Scientist: The target is a bacterial acylphosphatase: MVILKAKIYGKVQGVWFRKYTYDFAKCIGLVGIVKNLEDGSVLAKVSGRDDKLEQFKEFLVKGSPDSRVDKIDYSWQDSSTEYLTFEIES

The starting antibody Fv, with heavy (HC) and light (LC) chains each numbered sequentially, is: VH: EVQLVQSGAEVKKPGSSVKVSCKASGGSVGYSDISWVRQAPGQGLEWMGAIVFVFGEPNYAQKFQGRVTITADESTSTAYMELSSLRSEDTAVYYCARKILGERLKDYWGQGTLVTVSS VL: NFMLTQPHSVSESPGKTVTISCTRSSGNIGIQYVQWYQQRPGSAPTTVIYEADERPSGVPDRFSGSIDSSSNSASLTISGLKTEDEADYYCQSSEPDEPVVVFGGGTKLTVL

Co-folded model of the target and the binder:
Amino acid sequence: MVILKAKIYGKVQGVWFRKYTYDFAKCIGLVGIVKNLEDGSVLAKVSGRDDKLEQFKEFLVKGSPDSRVDKIDYSWQDSSTEYLTFEIES
Amino acid sequence: EVQLVQSGAEVKKPGSSVKVSCKASGGSVGYSDISWVRQAPGQGLEWMGAIVFVFGEPNYAQKFQGRVTITADESTSTAYMELSSLRSEDTAVYYCARKILGERLKDYWGQGTLVTVSS
Amino acid sequence: NFMLTQPHSVSESPGKTVTISCTRSSGNIGIQYVQWYQQRPGSAPTTVIYEADERPSGVPDRFSGSIDSSSNSASLTISGLKTEDEADYYCQSSEPDEPVVVFGGGTKLTVL
């Protein structure tokens, strides 16, 4: 499975960023995870159609109402893991 | 100009349901997060739940889980809150409030809708 | 889940300073954002402080917010008190990972 990884920096924890990311991903039919990292960033791993992944990137720039997104680092990952849903991890 | 206009006051009997509408205009309607907050007479504010228009999946306060249904119709720019199995304790002013994703902290509140539950 | 506790009422004279407290029963007040709302009689609430200490455009700089981690509380401070500041004030916070929004019980500010 080819996975898009996004590491999101800014005021992105404590502002429901993961919850809004979850809701958007479910809305457009993407699978994967979103979680907080110890350095204060958010990590998303997402898989799906290329056009939906582009919409996901556009959402990440908007974020949640109270967030401020300063920078996003993207990378691609080949993985034997297959996500069946989109989930919030702690 | 960002506005929220709510449906008019309602008088309901115990055991019935009420559905309050909240029409959004101006700004990005699709990426608007609509919250529902109620206020009983002489009491404080109580969050009931929220929905983003384009997501269509609501979130509910645990107290109201099972009695409240929040929906959004992007084509009419209108969000709805339906509360079932009404009791006299549900008499309150019901507000919708709007935040636009990607914009820092600009709350817009509807005018409120009084729902009176009496026999 | 958690509670936010506010004094029921506070009063002070015009030109003076008042502070309204908001104490979080569990968790750390300094981690989640705190909002403050003003509600005048017969009107919907309006935001006077967001992100614990930021003012929206149009809110006078005599309104300020702060966090005290040692008492697990937030504070709204209004200096140079005016009669139009007479209103109910609510704090609001949330859980970081759950769709739980909690309002404080509200504080009636009287300007004498």
């Amino acid at each position: 499975m080819v996975i898009l990884k996004a590491k999101i920096y800014g005021k992105v924890q404590g502002v429901w960023f993961r919850k809004y990311t979850y809701d958007f991903a479910k809305c457009i039919g993407l699978v994967g995870i979103v979680k907080n990292l110890e350095d204060g960033s958010v990590l998303a791993k997402v898989s799906g159609r290329d056009d939906k992944l582009e919409q996901f990137k556009e959402f990440l720039v908007k974020g949640s109402p109270d967030s401020r997104v300063d920078k996003i680092d993207y990378s691609w990952q080949d993985s034997s893991t297959e996500y069946l849903t989109f989930e919030i991890e702690s | 100009e960002v506005q929220l206009v709510q449906s008019g006051a309602e008088v309901k009997k115990p055991g019935s349901s009420v559905k309050v509408s909240c029409k959004a205009s101006g700004g990005s309607v699709g990426y608007s997060d609509i919250s529902w907050v109620r206020q009983a007479p002489g009491q404080g504010l109580e969050w009931m739940g929220a929905i983003v228009f384009v997501f269509g999946e609501p979130n509910y306060a645990q107290k109201f889980q099972g009695r409240v249904t929040i929906t959004a119709d992007e084509s009419t720019s209108t969000a709805y809150m339906e509360l079932s199995s009404l009791r006299s304790e549900d008499t309150a002013v019901y507000y919708c409030a709007r935040k636009i994703l990607g914009e820092r902290l600009k709350d817009y509140w509807g005018q409120g809708t009084l729902v009176t539950v009496s026999s | 889940n958690f509670m936010l506790t506010q004094p029921h009422s506070v009063s002070e004279s015009p030109g003076k300073t008042v502070t309204i407290s908001c104490t979080r029963s569990s968790g750390n007040i300094g981690i989640q954002y705190v909002q403050w709302y003003q509600q005048r009689p017969g009107s919907a609430p309006t935001t006077v402080i967001y992100e614990a200490d930021e003012r929206p455009s149009g809110v006078p700089d005599r309104f300020s917010g702060s966090i005290d981690s040692s008492s697990n509380s937030a504070s709204l401070t209004i200096s140079g008190l005016k009669t139009e500041d007479e209103a109910d004030y609510y704090c609001q916070s949330s859980e970081p990972d759950e769709p739980v929004v909690v309002f404080g019980g509200g504080t009636k500010l009287t300007v004498l």

Colleague: All structures and outcomes here are computed predictions, not measurements.

Scientist: HC Phe55, in CDR-H2, rests against target Tyr20, Asp23, Phe24 and Phe59. Does HC F55I bind better or worse than the start?

Colleague: Far better, by prediction, and it becomes the running best. The isoleucine keeps target Asp23 and Phe24. HC Tyr31 trades target Phe24 for Phe59 and a hydrogen bond to Glu58, while some contacts with target Tyr20 go. A compact, branched side chain may let neighbouring loops settle against these helices.

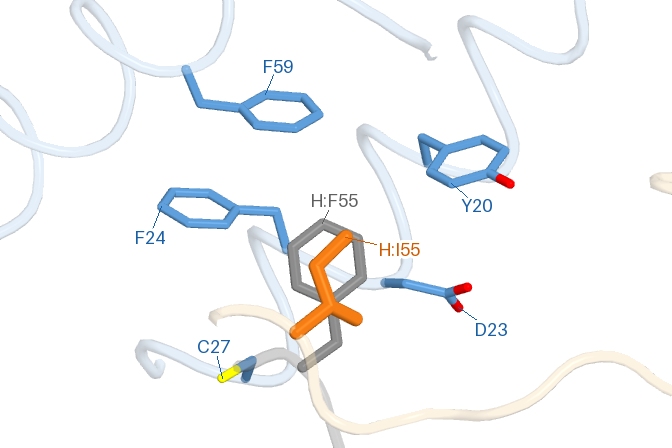
HC F55I, with the old side chain gray, the new one orange, and target Tyr20, Asp23, Phe24, Cys27 and Phe59 blue. The close-ups each come from a single predicted structure, whose polar contacts are dashed; the text follows the consensus of the predictions, so the two can differ.

Scientist: LC Pro99, in CDR-L3, lies against target Trp16. Does LC P99V make the association less stable?

Colleague: Yes, far less stable in the model. The binder shifts, and the valine meets target Lys52 instead. Proline's rigid ring probably shapes the loop to fit target Trp16.

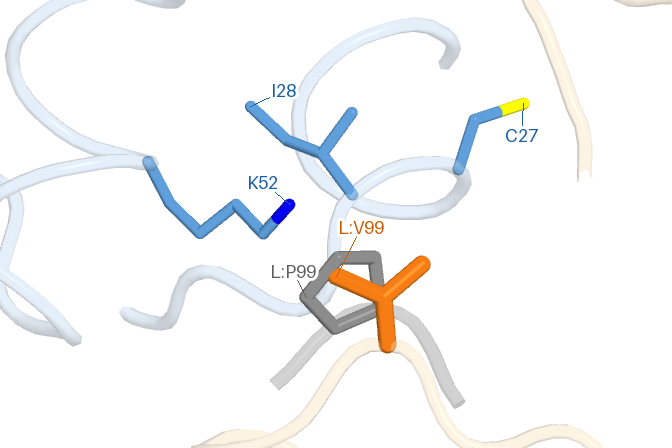
LC P99V, with the old binder laid onto the new pose, near target Cys27, Ile28 and Lys52.

Scientist: HC Val52, in CDR-H2, contacts target Tyr20. True or false: HC V52Y would outperform the running best.

Colleague: False, it is predicted to do far worse. The binder cannot be placed reliably, so its new contacts are unknown. There may be no room for an aromatic ring.

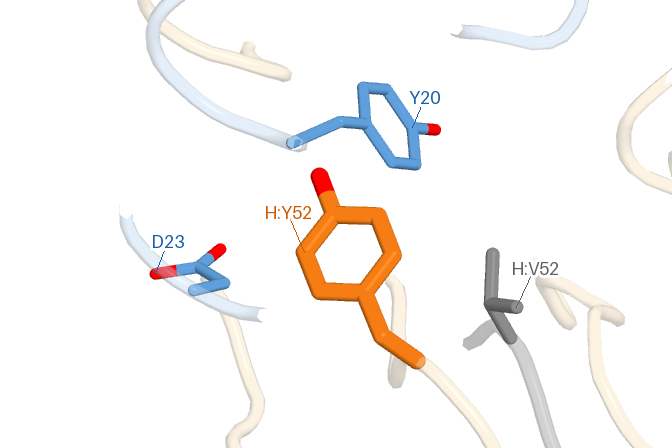
HC V52Y with target Tyr20 and Asp23.

Scientist: Suppose LC S94R replaces the CDR-L3 serine that touches target Trp16. What happens to binding?

Colleague: It is expected to weaken. The arginine keeps that contact and adds a salt bridge to target Asp66, but hydrogen bonds from HC Tyr31 to target Glu58 and LC Gln32 to target Gly14 disappear. Fitting the long side chain may cost more than the charge pair returns.

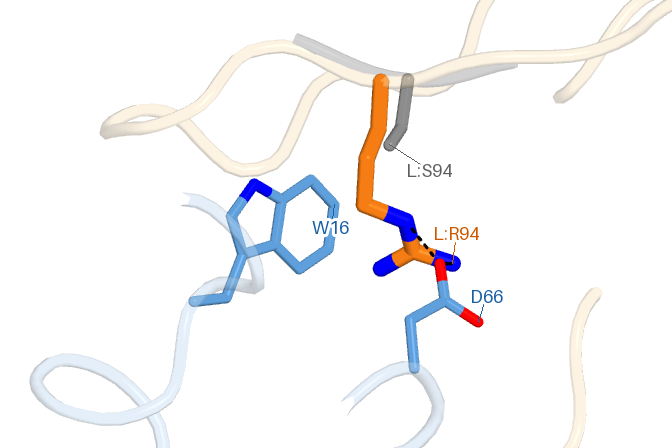
LC S94R with target Trp16 and Asp66.

Scientist: HC Val54 in CDR-H2 touches target Phe24, and LC Gln32 in CDR-L1 hydrogen-bonds to the backbone of target Gly14. Is HC V54M + LC Q32S worth ordering?

Colleague: Predicted binding drops. Methionine still reaches target Phe24, but serine only grazes Gly14, and HC Tyr31 loses target Glu58 and Phe59. Serine may be too short for the hydrogen bond, though either mutation could be responsible.

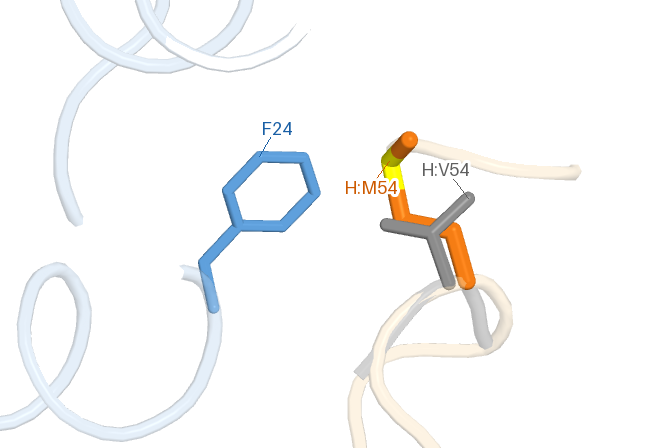
HC V54M with target Phe24.

Scientist: HC Gly30 in CDR-H1 has no lasting contact, and HC Glu57 in CDR-H2 only brushes target Asp23. Does HC G30K + HC E57I destabilize the association?

Colleague: No, the modelled association becomes more stable, and this design is now the running best. The lysine forms a salt bridge with target Glu58, the isoleucine settles against target Asp23, and HC Leu101 gains target Lys62. Adding a positive charge and removing a negative one plausibly suits these acidic helix residues, but neither mutation can be credited alone.

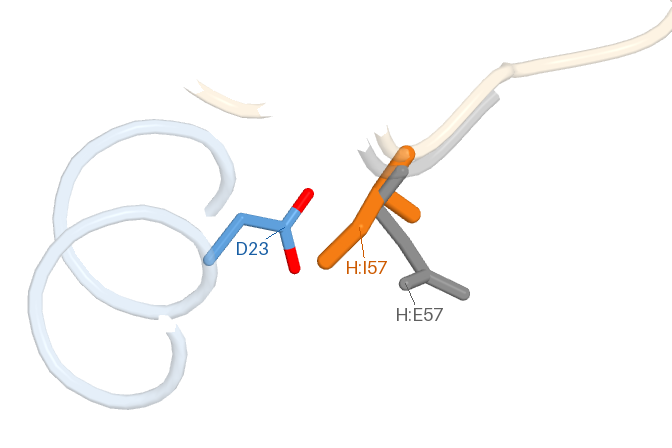
HC E57I with target Asp23.

Scientist: LC Val100, in CDR-L3, skims target Trp16. True or false: LC V100F would beat the running best.

Colleague: False, the prediction is roughly a tie, so valine stays. Phenylalanine also just skims the tryptophan, so its extra bulk apparently goes unused.

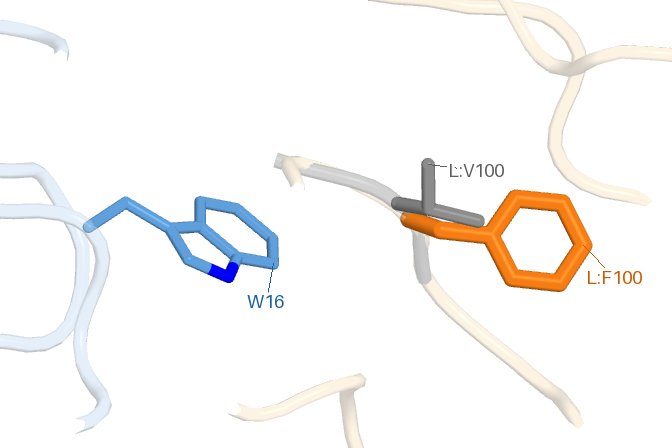
LC V100F with target Trp16.

Scientist: Suppose LC Q32Y replaces the glutamine bonded to target Gly14. What happens?

Colleague: Predicted binding weakens. The tyrosine finds no steady partner, and although LC Pro96 gains target Gly14, LC Ile31 and LC Tyr33 lose target Lys11. The latter also loses its hydrogen bond to target Arg68. Glutamine's slender reach and amide probably help position CDR-L1.

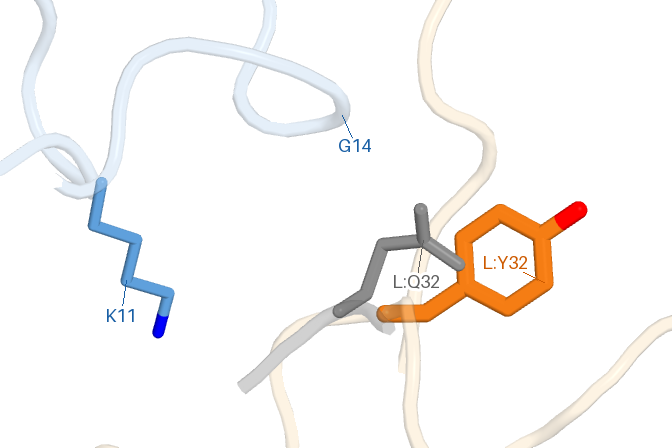
LC Q32Y with target Lys11 and Gly14.

Scientist: HC Lys99 in CDR-H3 forms a salt bridge with target Asp66, and LC Glu98 in CDR-L3 makes a backbone hydrogen bond to target Trp16. Would HC K99R + LC E98I bind better or worse?

Colleague: Neither, it is predicted to be about the same and is not carried forward. Both interactions persist, and the arginine adds contact with target Pro65. Presumably little changes because arginine keeps the charge and the backbone bond needs no particular side chain.

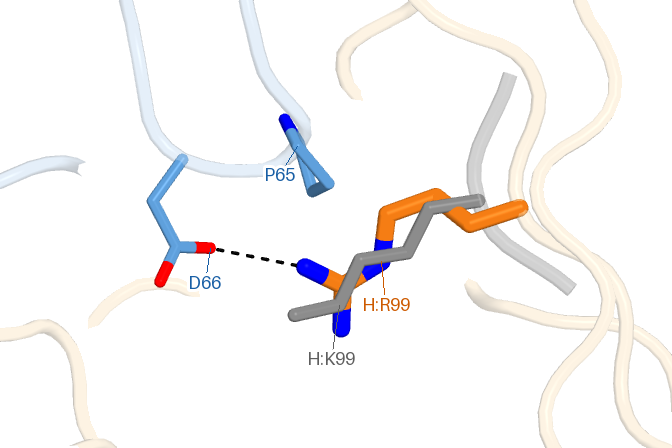
HC K99R with target Pro65 and Asp66.

Scientist: HC Ile55 now sits against target Asp23, Phe24 and Phe59. Does HC I55M make the association less stable?

Colleague: Yes, computed stability falls. Methionine touches target Tyr20, Asp23 and Phe24 but misses Phe59. Since isoleucine also outranks phenylalanine, shape seems to matter here beyond hydrophobicity.

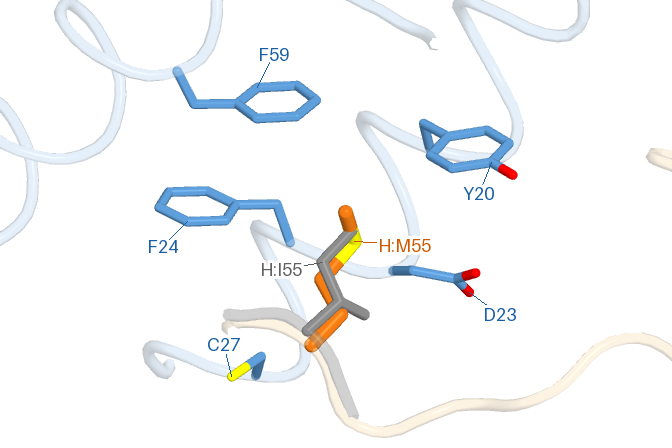
HC I55M with target Tyr20, Asp23, Phe24, Cys27 and Phe59.

Scientist: LC Gln35 in CDR-L1 has no consistent contact, while LC Glu98 has its backbone bond to target Trp16. True or false: LC Q35S + LC E98D would outperform the running best.

Colleague: False, they are predicted to be about level, and the running best stands. The serine also lacks a partner and the aspartate keeps the backbone bond, which likely explains the tolerance.

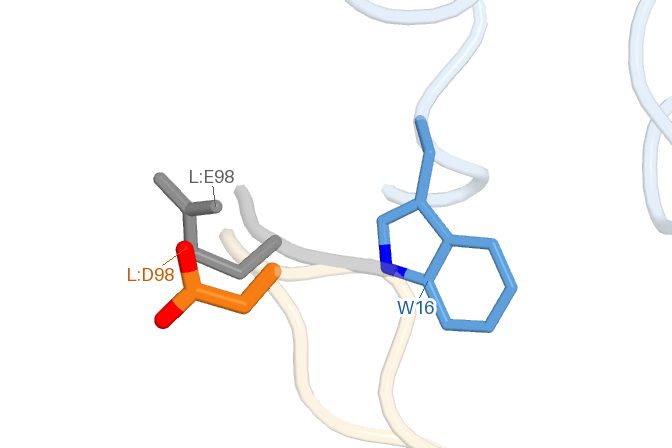
LC E98D with target Trp16.

Scientist: HC Lys106, in CDR-H3, lightly touches target Pro65, Asp66 and Ser67. What would HC K106P do to binding?

Colleague: It is expected to improve, making this the running best. The proline has no steady target contact. LC Ser94 gains a hydrogen bond to target Asp66, while HC Lys99 loses its salt bridge there. Proline may stiffen the loop favorably, but the contacts alone don't explain the gain.

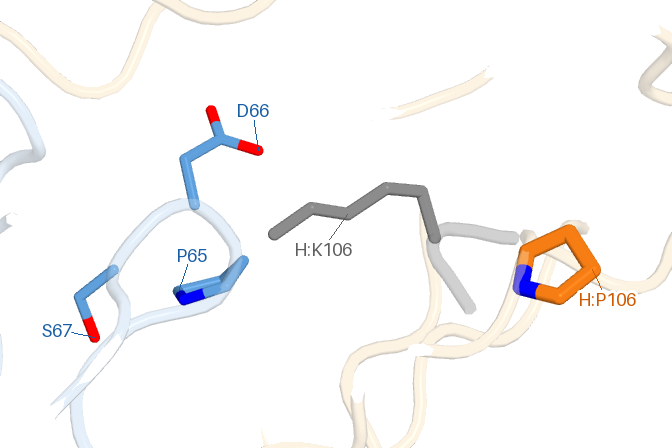
HC K106P with target Pro65, Asp66 and Ser67.

Scientist: LC Glu95 and LC Glu98, in CDR-L3, both make backbone hydrogen bonds to target Trp16. If I order LC E95D + LC E98I, should I expect better or worse binding?

Colleague: Neither, predicted binding is about the same, so the glutamates stay. Both bonds survive, again suggesting that the main chain does the work.

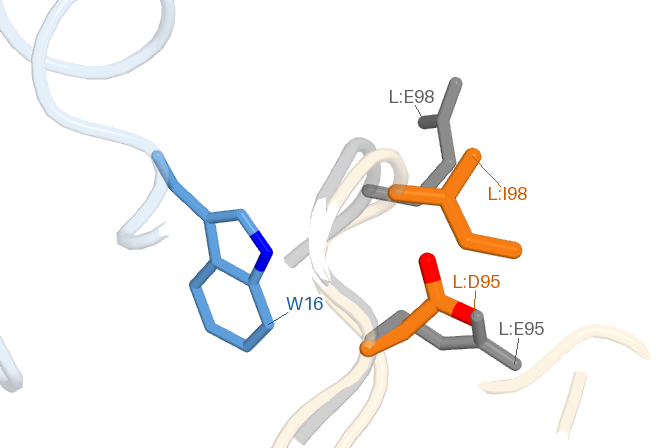
LC E95D + LC E98I with target Trp16.

Scientist: HC Tyr31 in CDR-H1 hydrogen-bonds to target Glu58 and lies against it, Phe59 and Lys62. LC Asp97 in CDR-L3 grazes target Trp16. Does HC Y31I + LC D97V destabilize the association?

Colleague: Yes, greatly in the model, and the binder adopts a different pose. The isoleucine meets target Tyr20 and Pro65, while the valine brushes target Gly29 and Val31. Losing the tyrosine's ring and hydroxyl is a plausible cause, though the mutations' effects cannot be separated.

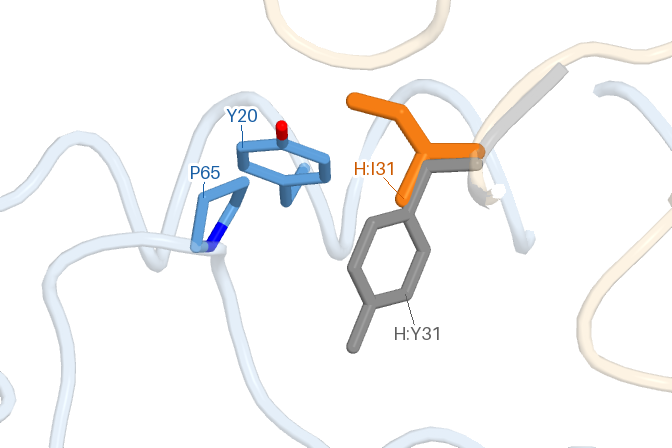
HC Y31I, with the old binder laid onto the new pose, near target Tyr20 and Pro65.

Scientist: HC Arg104, in CDR-H3, leans on target Arg68, bringing like charges together. True or false: HC R104N would outperform the running best.

Colleague: False, the prediction is about even, so arginine stays. Asparagine makes no lasting contact, so relief from repulsion may offset the lost packing.

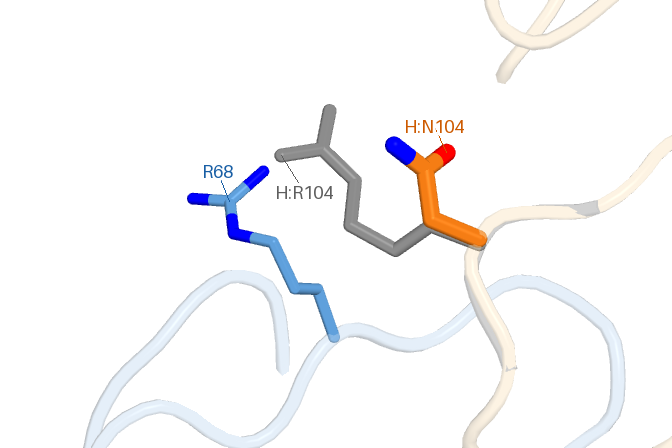
HC R104N with target Arg68.

Scientist: HC Leu101, in CDR-H3, contacts target Lys62 and Pro65. Suppose HC L101Y is introduced. What happens?

Colleague: Predicted binding weakens sharply. The tyrosine spreads over target Lys62, Gly63, Ser64 and Pro65, but HC Val54 loses target Phe24, and hydrogen bonds from HC Tyr31 to target Glu58 and HC Asn59 to target Tyr20 vanish. The ring may lever the other HC loops away from the helices.

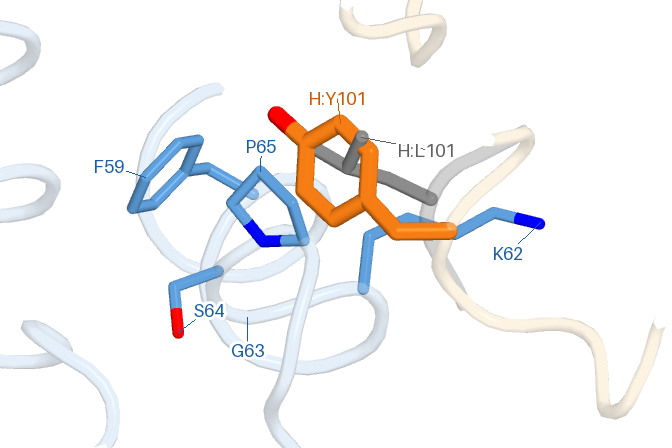
HC L101Y with target Phe59, Lys62, Gly63, Ser64 and Pro65.

Scientist: Which design ranks highest overall?

Colleague: HC G30K + HC F55I + HC E57I + HC K106P, which has a confidently modelled interface and is predicted to bind far better than the start: VH: EVQLVQSGAEVKKPGSSVKVSCKASGGSVKYSDISWVRQAPGQGLEWMGAIVFVIGIPNYAQKFQGRVTITADESTSTAYMELSSLRSEDTAVYYCARKILGERLPDYWGQGTLVTVSS VL: NFMLTQPHSVSESPGKTVTISCTRSSGNIGIQYVQWYQQRPGSAPTTVIYEADERPSGVPDRFSGSIDSSSNSASLTISGLKTEDEADYYCQSSEPDEPVVVFGGGTKLTVL

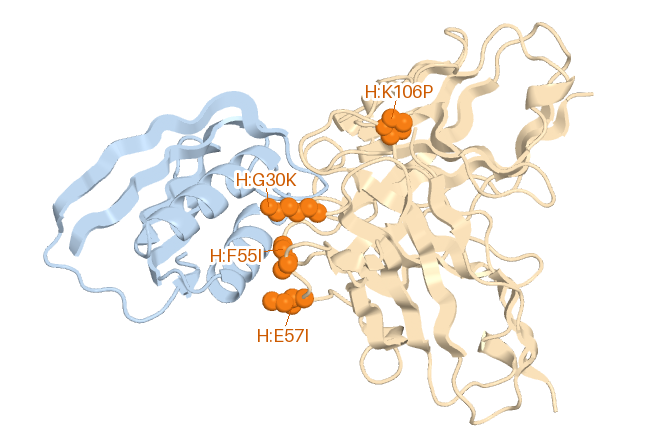
The whole final complex, with the target pale blue, the binder pale orange and side chains that differ from the start as orange spheres.

Scientist: What does this target want from a binder?

Colleague: On the helical patch around target Tyr20, Phe24 and Phe59, the predictions favor compact, branched hydrophobic residues: HC Val52, HC Ile55 and possibly HC Val54. They also favor HC Lys30 and HC Tyr31 facing target Glu58, and HC Ile57 beside target Asp23, though that evidence comes from paired mutations.

Along the target's loops, they favor LC Gln32 bonding to Gly14, small LC Ser94 and rigid LC Pro99 against Trp16, and HC Leu101 against Pro65, with HC Pro106 perhaps shaping CDR-H3. LC positions 35, 95, 98 and 100 and HC positions 99 and 104 tolerate the substitutions tried.

The predictions argue against extra bulk at HC 52, HC 101, LC 32 and LC 94, and against giving up LC Pro99. A new local contact, even a salt bridge, can come at the expense of the fit elsewhere.